# Side-chain choices for a minibinder against COMM domain containing 8

A tryptophan on one strand of the target, COMM domain containing 8, formed a hydrophobic patch with a phenylalanine and several leucines. An 82-residue, three-helix minibinder covered this patch and reached the charged surfaces beyond it. All structures and binding outcomes described here were computed, and none was measured in an experiment.

Target sequence: MLQLLEKLPPGRALEFLHNIVDGICGRGYPRYQDYSGVWSLAEWMEVLEETRTYFKTAVGKNVTDEEAVQQMNELNANYQEAIIKCLKARKEEIRNALVETVNAISSAQLQDFDWQLKLALSSDKISMLQMPLLNLDLDVRENGEIKPISIEMNKEELQNLINALEAANKIVLQLK

Starting binder: SEKQVKIVQTILKAIIKALIEIAANSGSEKREENVNILEDLYYSALEADELTDEEYEFYVKIGDRFFKGAKKAYKELDKLEN

Predicted complex (target, then binder):
Amino acid sequence: MLQLLEKLPPGRALEFLHNIVDGICGRGYPRYQDYSGVWSLAEWMEVLEETRTYFKTAVGKNVTDEEAVQQMNELNANYQEAIIKCLKARKEEIRNALVETVNAISSAQLQDFDWQLKLALSSDKISMLQMPLLNLDLDVRENGEIKPISIEMNKEELQNLINALEAANKIVLQLK
Amino acid sequence: SEKQVKIVQTILKAIIKALIEIAANSGSEKREENVNILEDLYYSALEADELTDEEYEFYVKIGDRFFKGAKKAYKELDKLEN
């Protein structure tokens, strides 16, 4: 549990943990870009989810210090100490957030999207090249504003996206 | 219901994770801005605890449209490259 924390230097562990707790409490989560030298994107998504879930579960079940140490017995003691320190300092704040924060989907919401096939043009003084590209436009509502995003992707990236969606669909069918 | 929330979270997390990966590896001048907005969507999906029936139906339909649209887009892109 939480083994990915060990990629982070021990001196930064407490700061990261407090930043995750800030997210639980509605003050914003840390950004991938600030930790891209530590974790890959896949590892970041995992450590973010695991750390968040750990704190919410530990507070929700009112876990003792002894139980917390047992849950993390494979972690280096420096990280265990940081986790327990953060948990002790932030426990009541997390508890209040768990009671008060009921609906978080409304803070940022995918409103709509559009797939556009485009021809990318490159030119020099002699010739012009036309290359097909896929563009995805997203409308995201955040803080009462519509924030448009445009993402270009090639065929390989689109195939990877489709593969991820197929895997998710299998999970959804099992849940129904 | 709890099952409906898990279904919607599974759909949204799959879409958003894949989009963050594509956006983070892009050469766009808006790379950081796009990733930040997508991360905000991801955090919202993670924090969802309940959905109305209307919200559930909306996200299921969005997911279905997105998946079908992606496959259609792939076919069209493949045709143009050949």
């Amino acid at each position: 549990m939480l083994q990915l924390l060990e990629k982070l230097p021990p001196g930064r562990a407490l700061e990261f943990l407090h930043n995750i707790v800030d997210g639980i409490c509605g003050r914003g989560y840390p950004r991938y870009q600030d930790y891209s030298g530590v974790w890959s994107l896949a590892e970041w998504m995992e450590v973010l989810e695991e750390t968040r879930t750990y704190f919410k579960t530990a507070v929700g079940k009112n876990v003792t210090d002894e139980e917390a140490v047992q849950q993390m017995n494979e972690l280096n003691a420096n990280y265990q100490e940081a986790i327990i320190k953060c948990l002790k300092a932030r426990k009541e704040e997390i508890r209040n957030a768990l009671v008060e924060t009921v609906n978080a989907i409304s803070s940022a919401q995918l409103q709509d999207f559009d797939w556009q096939l485009k021809l990318a043009l490159s030119s020099d003084k002699i010739s012009m090249l036309q290359m097909p590209l896929l563009n995805l436009d997203l409308d995201v509502r955040e803080n009462g504003e519509i924030k448009p995003i445009s993402i270009e992707m090639n065929k390989e990236e689109l195939q990877n996206l489709i593969n991820a969606l197929e895997a998710a669909n299998k999970i959804v069918l099992q849940l129904k | 219901s709890e099952k409906q929330v898990k279904i919607v979270q599974t759909i949204l997390k799959a879409i958003i994770k894949a989009l963050i990966e594509i956006a983070a590896n892009s050469g766009s001048e808006k790379r950081e801005e796009n990733v930040n907005i997508l991360e905000d969507l991801y955090y919202s999906a993670l924090e969802a605890d309940e959905l109305t029936d209307e919200e559930y139906e909306f996200y299921v339909k969005i997911g279905d449209r997105f998946f079908k649209g992606a496959k259609k887009a792939y076919k069209e892109l493949d045709k143009l490259e050949n």

Each candidate added one or two binder mutations to the running best, initially the starting design, and was compared with it.

## Phe21 and Leu48

With phenylalanine in place of Glu21 and leucine in place of Ala48, predicted affinity increased. On the first helix, Glu21 had rested against target Leu41, while the new ring reached Ala42 as well, plausibly a better match for this nonpolar spot. In the loop, Leu48 lost alanine's contact with target Ile105 and found no lasting partner. The contacts pointed to Phe21, although neither mutation was tested alone. Both were carried forward.

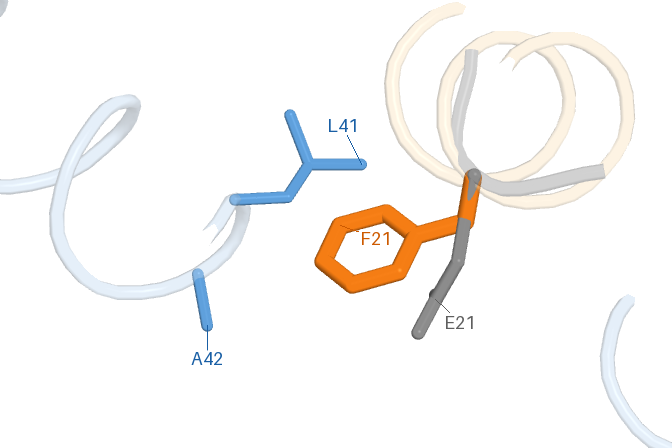
Phenylalanine (orange) in place of binder Glu21 (gray), with target Leu41 and Ala42 in blue. Throughout, dashed lines are the polar contacts of just the one model drawn; only those that persist from model to model count as bonds in the text.

## Ser21 and Met66

Serine in place of Phe21 and methionine in place of Phe66 made a poorer predicted binder. The small, polar serine only grazed target Leu41 and no longer reached Ala42. On the third helix, Met66 kept the ring's contacts with target Phe113, Trp115, Leu136 and Leu165 but lost Leu161. Either loss could have mattered, and the pair was set aside.

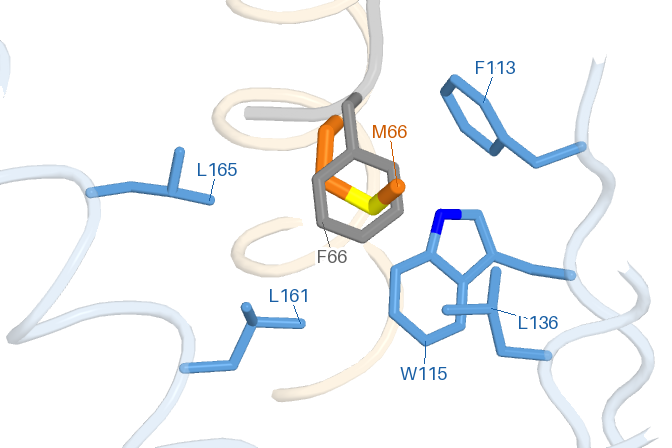
Methionine in place of binder Phe66, among target Phe113, Trp115, Leu136, Leu161 and Leu165.

## Met66 alone

On its own, methionine in place of Phe66 left computed binding about the same. It again occupied the hydrophobic patch without reaching target Leu161, so that contact appeared dispensable. This implicated Ser21 in the preceding decline. The running best kept both phenylalanines.

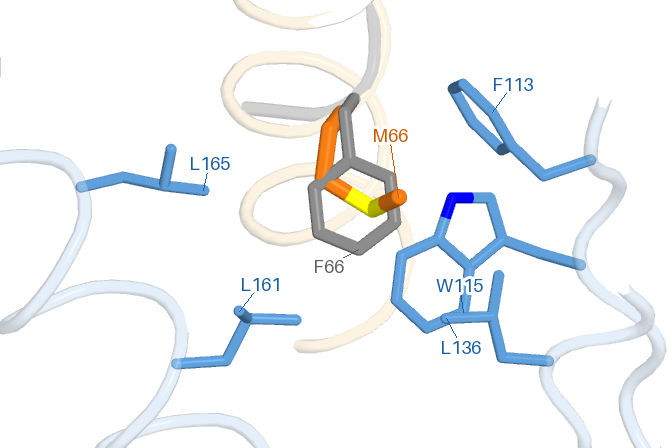
Methionine in place of binder Phe66, near target Phe113, Trp115 and Leu161.

## Pro41 and Val46

Predicted affinity decreased sharply with proline in place of Leu41 and valine in place of Leu46, both on the second helix. Binder Leu41 had nestled among target Ala108, Gln109, Leu110 and Val140, and Leu46 against target Glu49 and Arg52. The whole binder shifted, bringing Pro41 to target Lys56 and Thr57 and Val46 to target Val102, while the first helix lost contacts near its start. Proline disrupts backbone hydrogen bonding and valine suits helices less than leucine, so either may have disturbed the fit. Neither was kept.

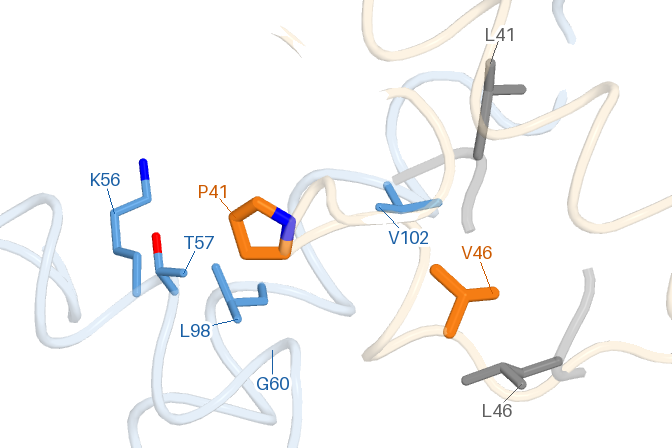
Proline and valine in place of binder Leu41 and Leu46, with the old binder overlaid on the new pose near target Lys56, Thr57 and Val102.

## Phe43 and Asp74

Phenylalanine in place of Tyr43 and aspartate in place of Tyr74 made little difference to predicted affinity. On the second helix, Phe43 still met target Tyr29 and Leu48 but lacked the hydroxyl that had bonded to the Pro30 backbone. On the third, Asp74 gave up a hydrogen bond to target Gln159 and formed a salt bridge with Lys155, perhaps an even trade. The running best stood.

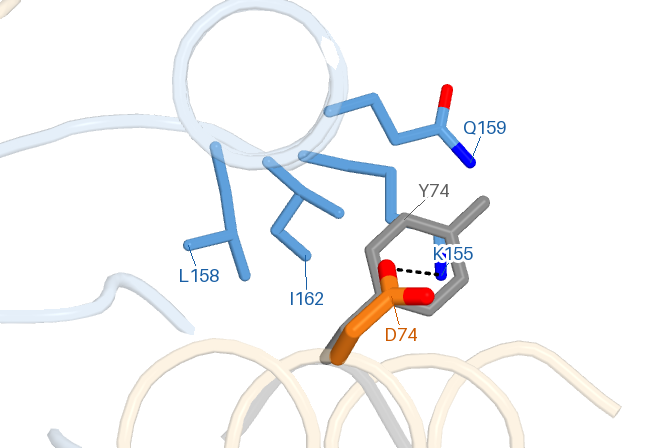
Aspartate in place of binder Tyr74, beside target Lys155, Leu158, Gln159 and Ile162.

## Phe18 and Val42

Computed binding went down with phenylalanine in place of Ala18 and valine in place of Tyr42. The new ring on the first helix added target Asn160 and Ala164 to alanine's contact with Leu161. On the second helix, Val42 retained target Met45 but lost tyrosine's hydrogen bond to Glu49. Crowding at position 18 or reduced bulk at 42 could have been responsible, and both mutations were dropped.

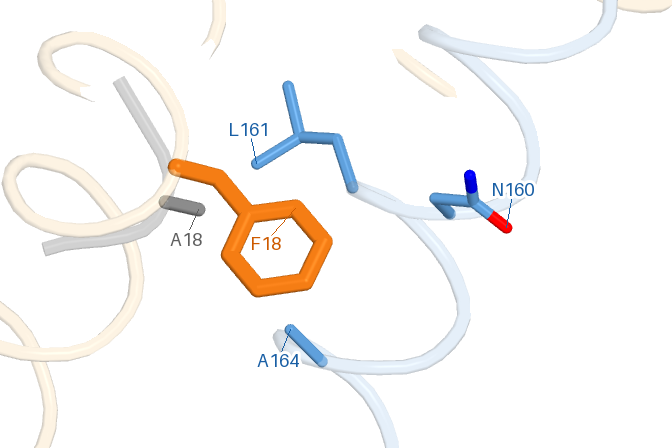
Phenylalanine in place of binder Ala18, beside target Asn160, Leu161 and Ala164.

## Met67

With methionine in place of Phe67, predicted affinity held steady. This third-helix position stayed against target Leu165 and Glu166 and now also reached Asn169. A flexible nonpolar chain apparently served as well as the ring, but the extra contact brought no advantage, so Phe67 remained.

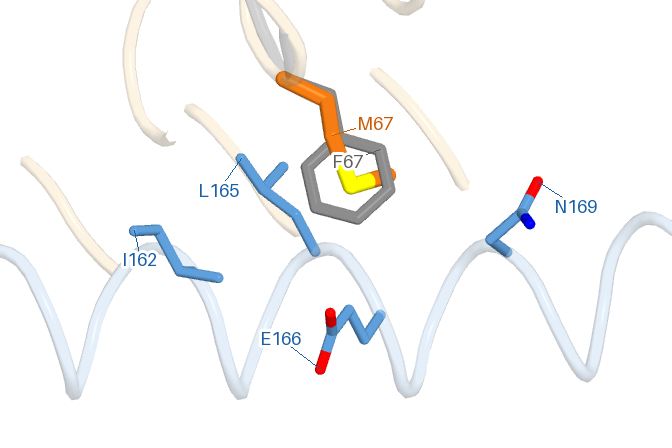
Methionine in place of binder Phe67, near target Leu165, Glu166 and Asn169.

## Leu22 and Phe43

Leucine in place of Ile22, paired with phenylalanine in place of Tyr43, gave a comparable predicted binder. On the first helix, Leu22 kept target Met153 and Glu157 but lost Ile151. Phe43 again preserved the ring's packing without the bond to target Pro30, suggesting that the hydroxyl contributed little. Neither mutation was adopted.

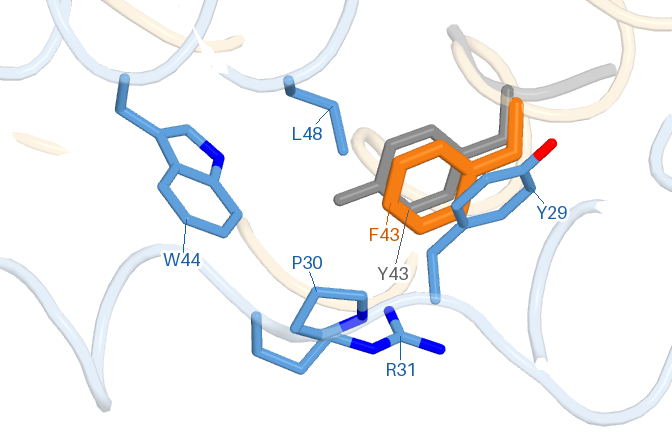
Phenylalanine in place of binder Tyr43, near target Tyr29, Pro30 and Leu48.

## Lys40 and Lys81

Predicted affinity was lower with lysine in place of both Asp40 and Glu81. On the second helix, Asp40 had paired with target Arg31 while lying near the like-charged Glu142. Lys40 paired with Glu142 instead but approached target Lys147, exchanging one repulsion for another, and neighboring binder residues lost contacts with Arg31. At the end of the third helix, Lys81 forfeited a salt bridge to target Lys155. Either charge reversal could explain the decline, and both were discarded.

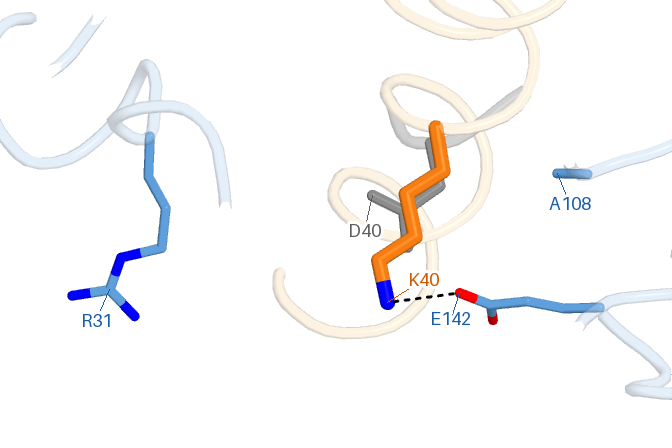
Lysine in place of binder Asp40, with target Arg31, Ala108 and Glu142.

## Phe38 and Trp66

The candidate with phenylalanine in place of Leu38 and tryptophan in place of Phe66 was a poorer predicted binder. On the second helix, Phe38 added target Leu138 to Ile149 and Ile151. Trp66 also reached target Leu138, along with Leu110, but lost Leu165. Meanwhile, binder Leu19 parted from target Leu136 and Ile151, hinting that the larger rings displaced existing packing. The running best was retained.

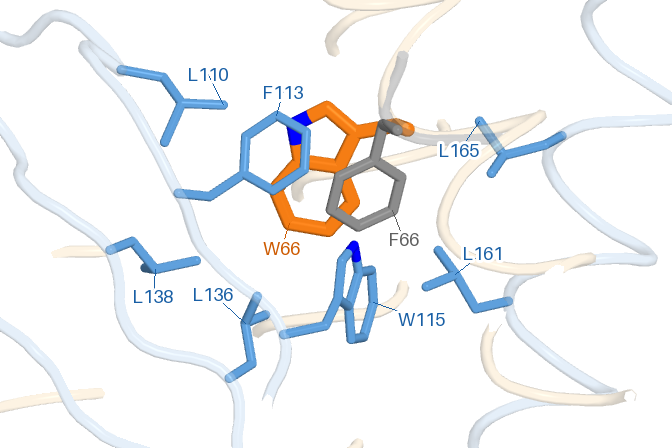
Tryptophan in place of binder Phe66, among target Leu110, Trp115, Leu138 and Leu165.

## Phe42 and Leu66

Computed binding was essentially unchanged by phenylalanine in place of Tyr42 and leucine in place of Phe66. Phe42 lost the hydrogen bond to target Glu49 but lay against Met45 and Leu48, so that bond alone seemed unlikely to explain the Val42 candidate's decline. Leu66, like methionine, kept the patch contacts apart from target Leu161. Neither was carried forward.

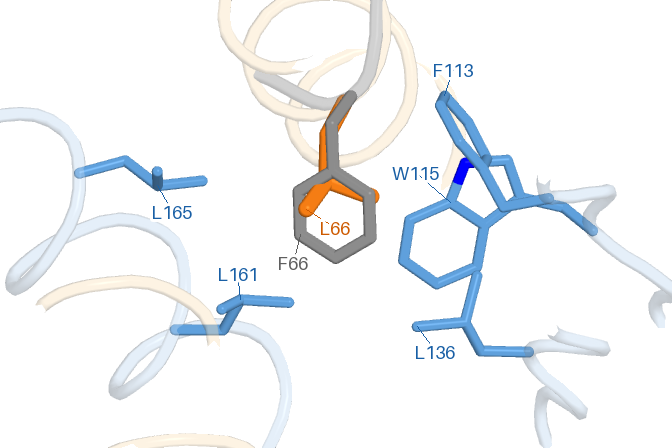
Leucine in place of binder Phe66, among target Phe113, Trp115, Leu136, Leu161 and Leu165.

## Lys49

With lysine in place of Asp49, computed binding went up. In the loop after the second helix, aspartate had only brushed target Thr101 and Val102. Lysine lay along target Glu100 and Thr101, hydrogen-bonded to the Ala97 backbone, and used its own backbone to bond with Asn103. The backbone of binder Glu50 also bonded to Asn103. Greater reach and a positive charge near target Glu100 probably helped the loop settle, and this candidate became the running best.

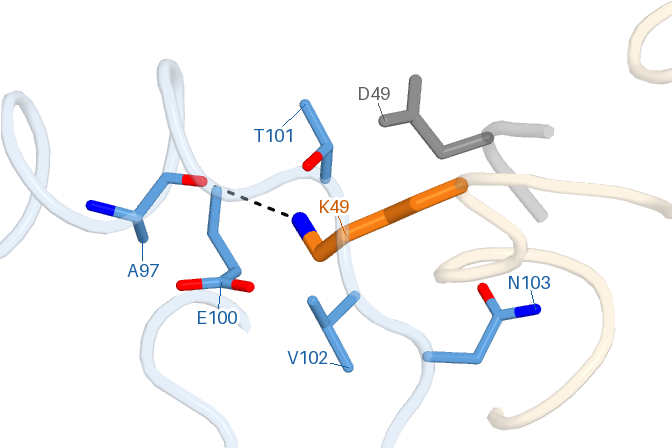
Lysine in place of binder Asp49, beside target Ala97, Glu100, Thr101 and Asn103.

## Arg39 and Leu67

Arginine in place of Glu39 and leucine in place of Phe67 decreased predicted affinity. From the second helix, Glu39 had formed a salt bridge with target Arg31 and a hydrogen bond to the Tyr32 backbone. Arg39 lost both and lay against target Tyr29 and Leu48. Leu67 kept the ring's partners and added target Ile162. Since methionine had been tolerated at 67, the charge reversal was the likelier cause, though it was not isolated. Both were left behind.

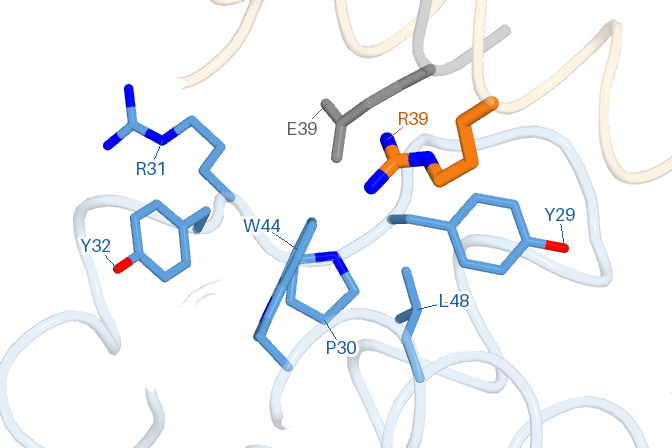
Arginine in place of binder Glu39, near target Tyr29, Arg31, Tyr32 and Leu48.

## Leu20 and Leu37

Leucine in place of both Ile20 and Ile37 left predicted affinity about level. On the first helix, position 20 moved from target Leu41 to Met45. On the second, position 37 lost target Val140 but kept Lys147 and Ile149. These surfaces seemed tolerant of different branching at the same size, and the isoleucines stayed.

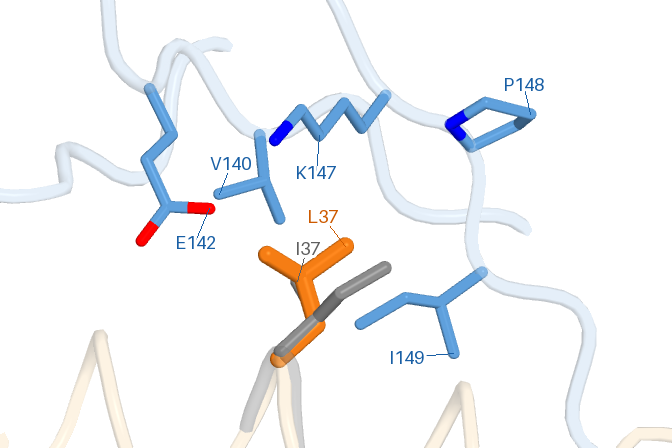
Leucine in place of binder Ile37, near target Val140, Lys147 and Ile149.

## Met65

Methionine in place of Arg65 produced a similar predicted binder. This third-helix position lost its salt bridge to target Asp112 and most of its contact with Phe113. The contacts did not explain why those losses cost so little. The running best kept arginine.

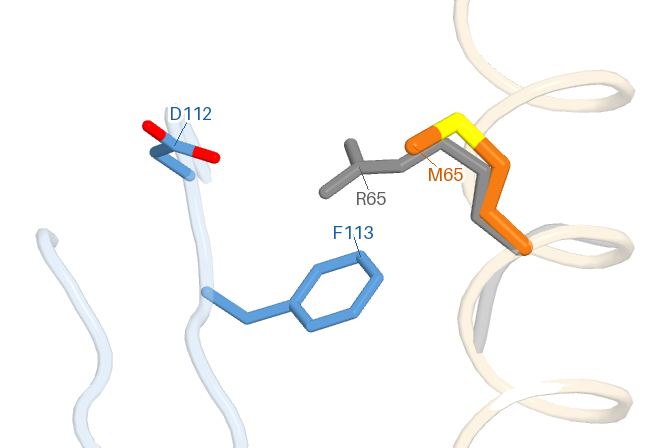
Methionine in place of binder Arg65, beside target Asp112 and Phe113.

## Trp14 and Glu46

Predicted affinity was far lower with tryptophan in place of Ala14 and glutamate in place of Leu46. Alanine on the first helix had scarcely met the opposing target helix, whereas tryptophan pressed against its Ala164, Ala167, Ala168 and Ile171. Glu46 gained a salt bridge to target Arg52 but sat near the like-charged Glu49, which lost its bridge to binder Lys13. Excess bulk, repulsion or both may have outweighed the new contacts, and the pair was rejected.

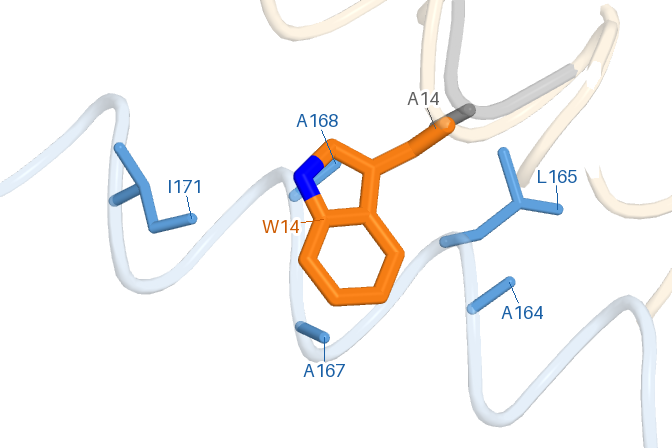
Tryptophan in place of binder Ala14, beside target Ala164, Ala167, Ala168 and Ile171.

## Trp66 alone

With tryptophan in place of Phe66 as the only mutation, computed binding went down. The larger ring again gained target Leu110 and Leu138 and lost Leu165, a contact that phenylalanine, methionine and leucine had all made. Tryptophan therefore seemed too large to sit well in this patch, despite its wider reach, and was not kept.

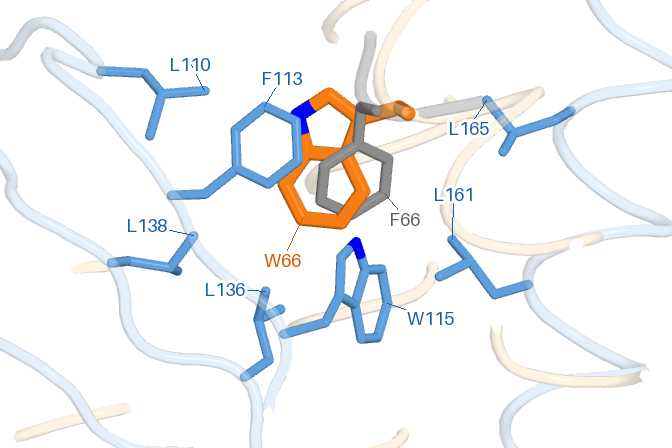
Tryptophan in place of binder Phe66, with target Leu110, Phe113, Trp115, Leu138 and Leu165.

## The overall best and what the predictions favored

The best candidate carried phenylalanine in place of Glu21, leucine in place of Ala48 and lysine in place of Asp49. Its predicted affinity was far higher than that of the starting design, and its interface was modelled with confidence.

Final binder: SEKQVKIVQTILKAIIKALIFIAANSGSEKREENVNILEDLYYSALELKELTDEEYEFYVKIGDRFFKGAKKAYKELDKLEN

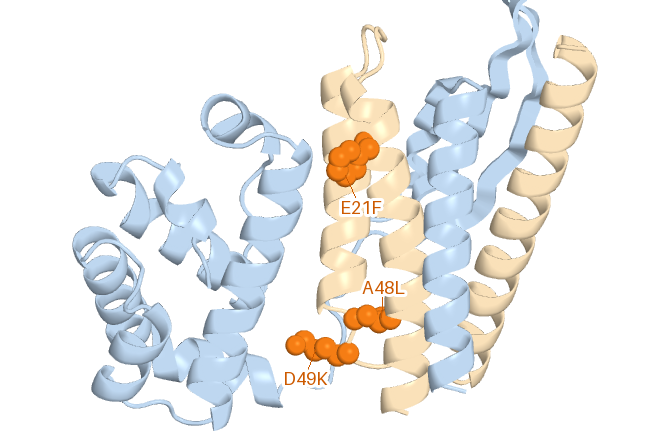
The whole final complex, with the target pale blue, the binder pale orange, and binder side chains Phe21, Leu48 and Lys49 as orange spheres.

The predictions favored nonpolar side chains sized to their sites: phenylalanine, methionine or leucine at binder position 66 beside target Trp115, and phenylalanine at 21 over target Leu41 and Ala42. Aromatic rings at binder positions 42 and 43 appeared sufficient without hydroxyls, and position 67 accepted phenylalanine or methionine. Around this packing, the predictions favored lysine at binder position 49 and, less certainly, acidic residues at 39 and 40 facing target Arg31 and at 81 facing target Lys155.

They argued against tryptophan at 66 and serine at 21. Paired mutations also cautioned against reversing those acidic charges, putting large rings in place of binder Ala14 or Ala18, and exchanging the second helix's leucines for proline at 41 or for valine or glutamate at 46.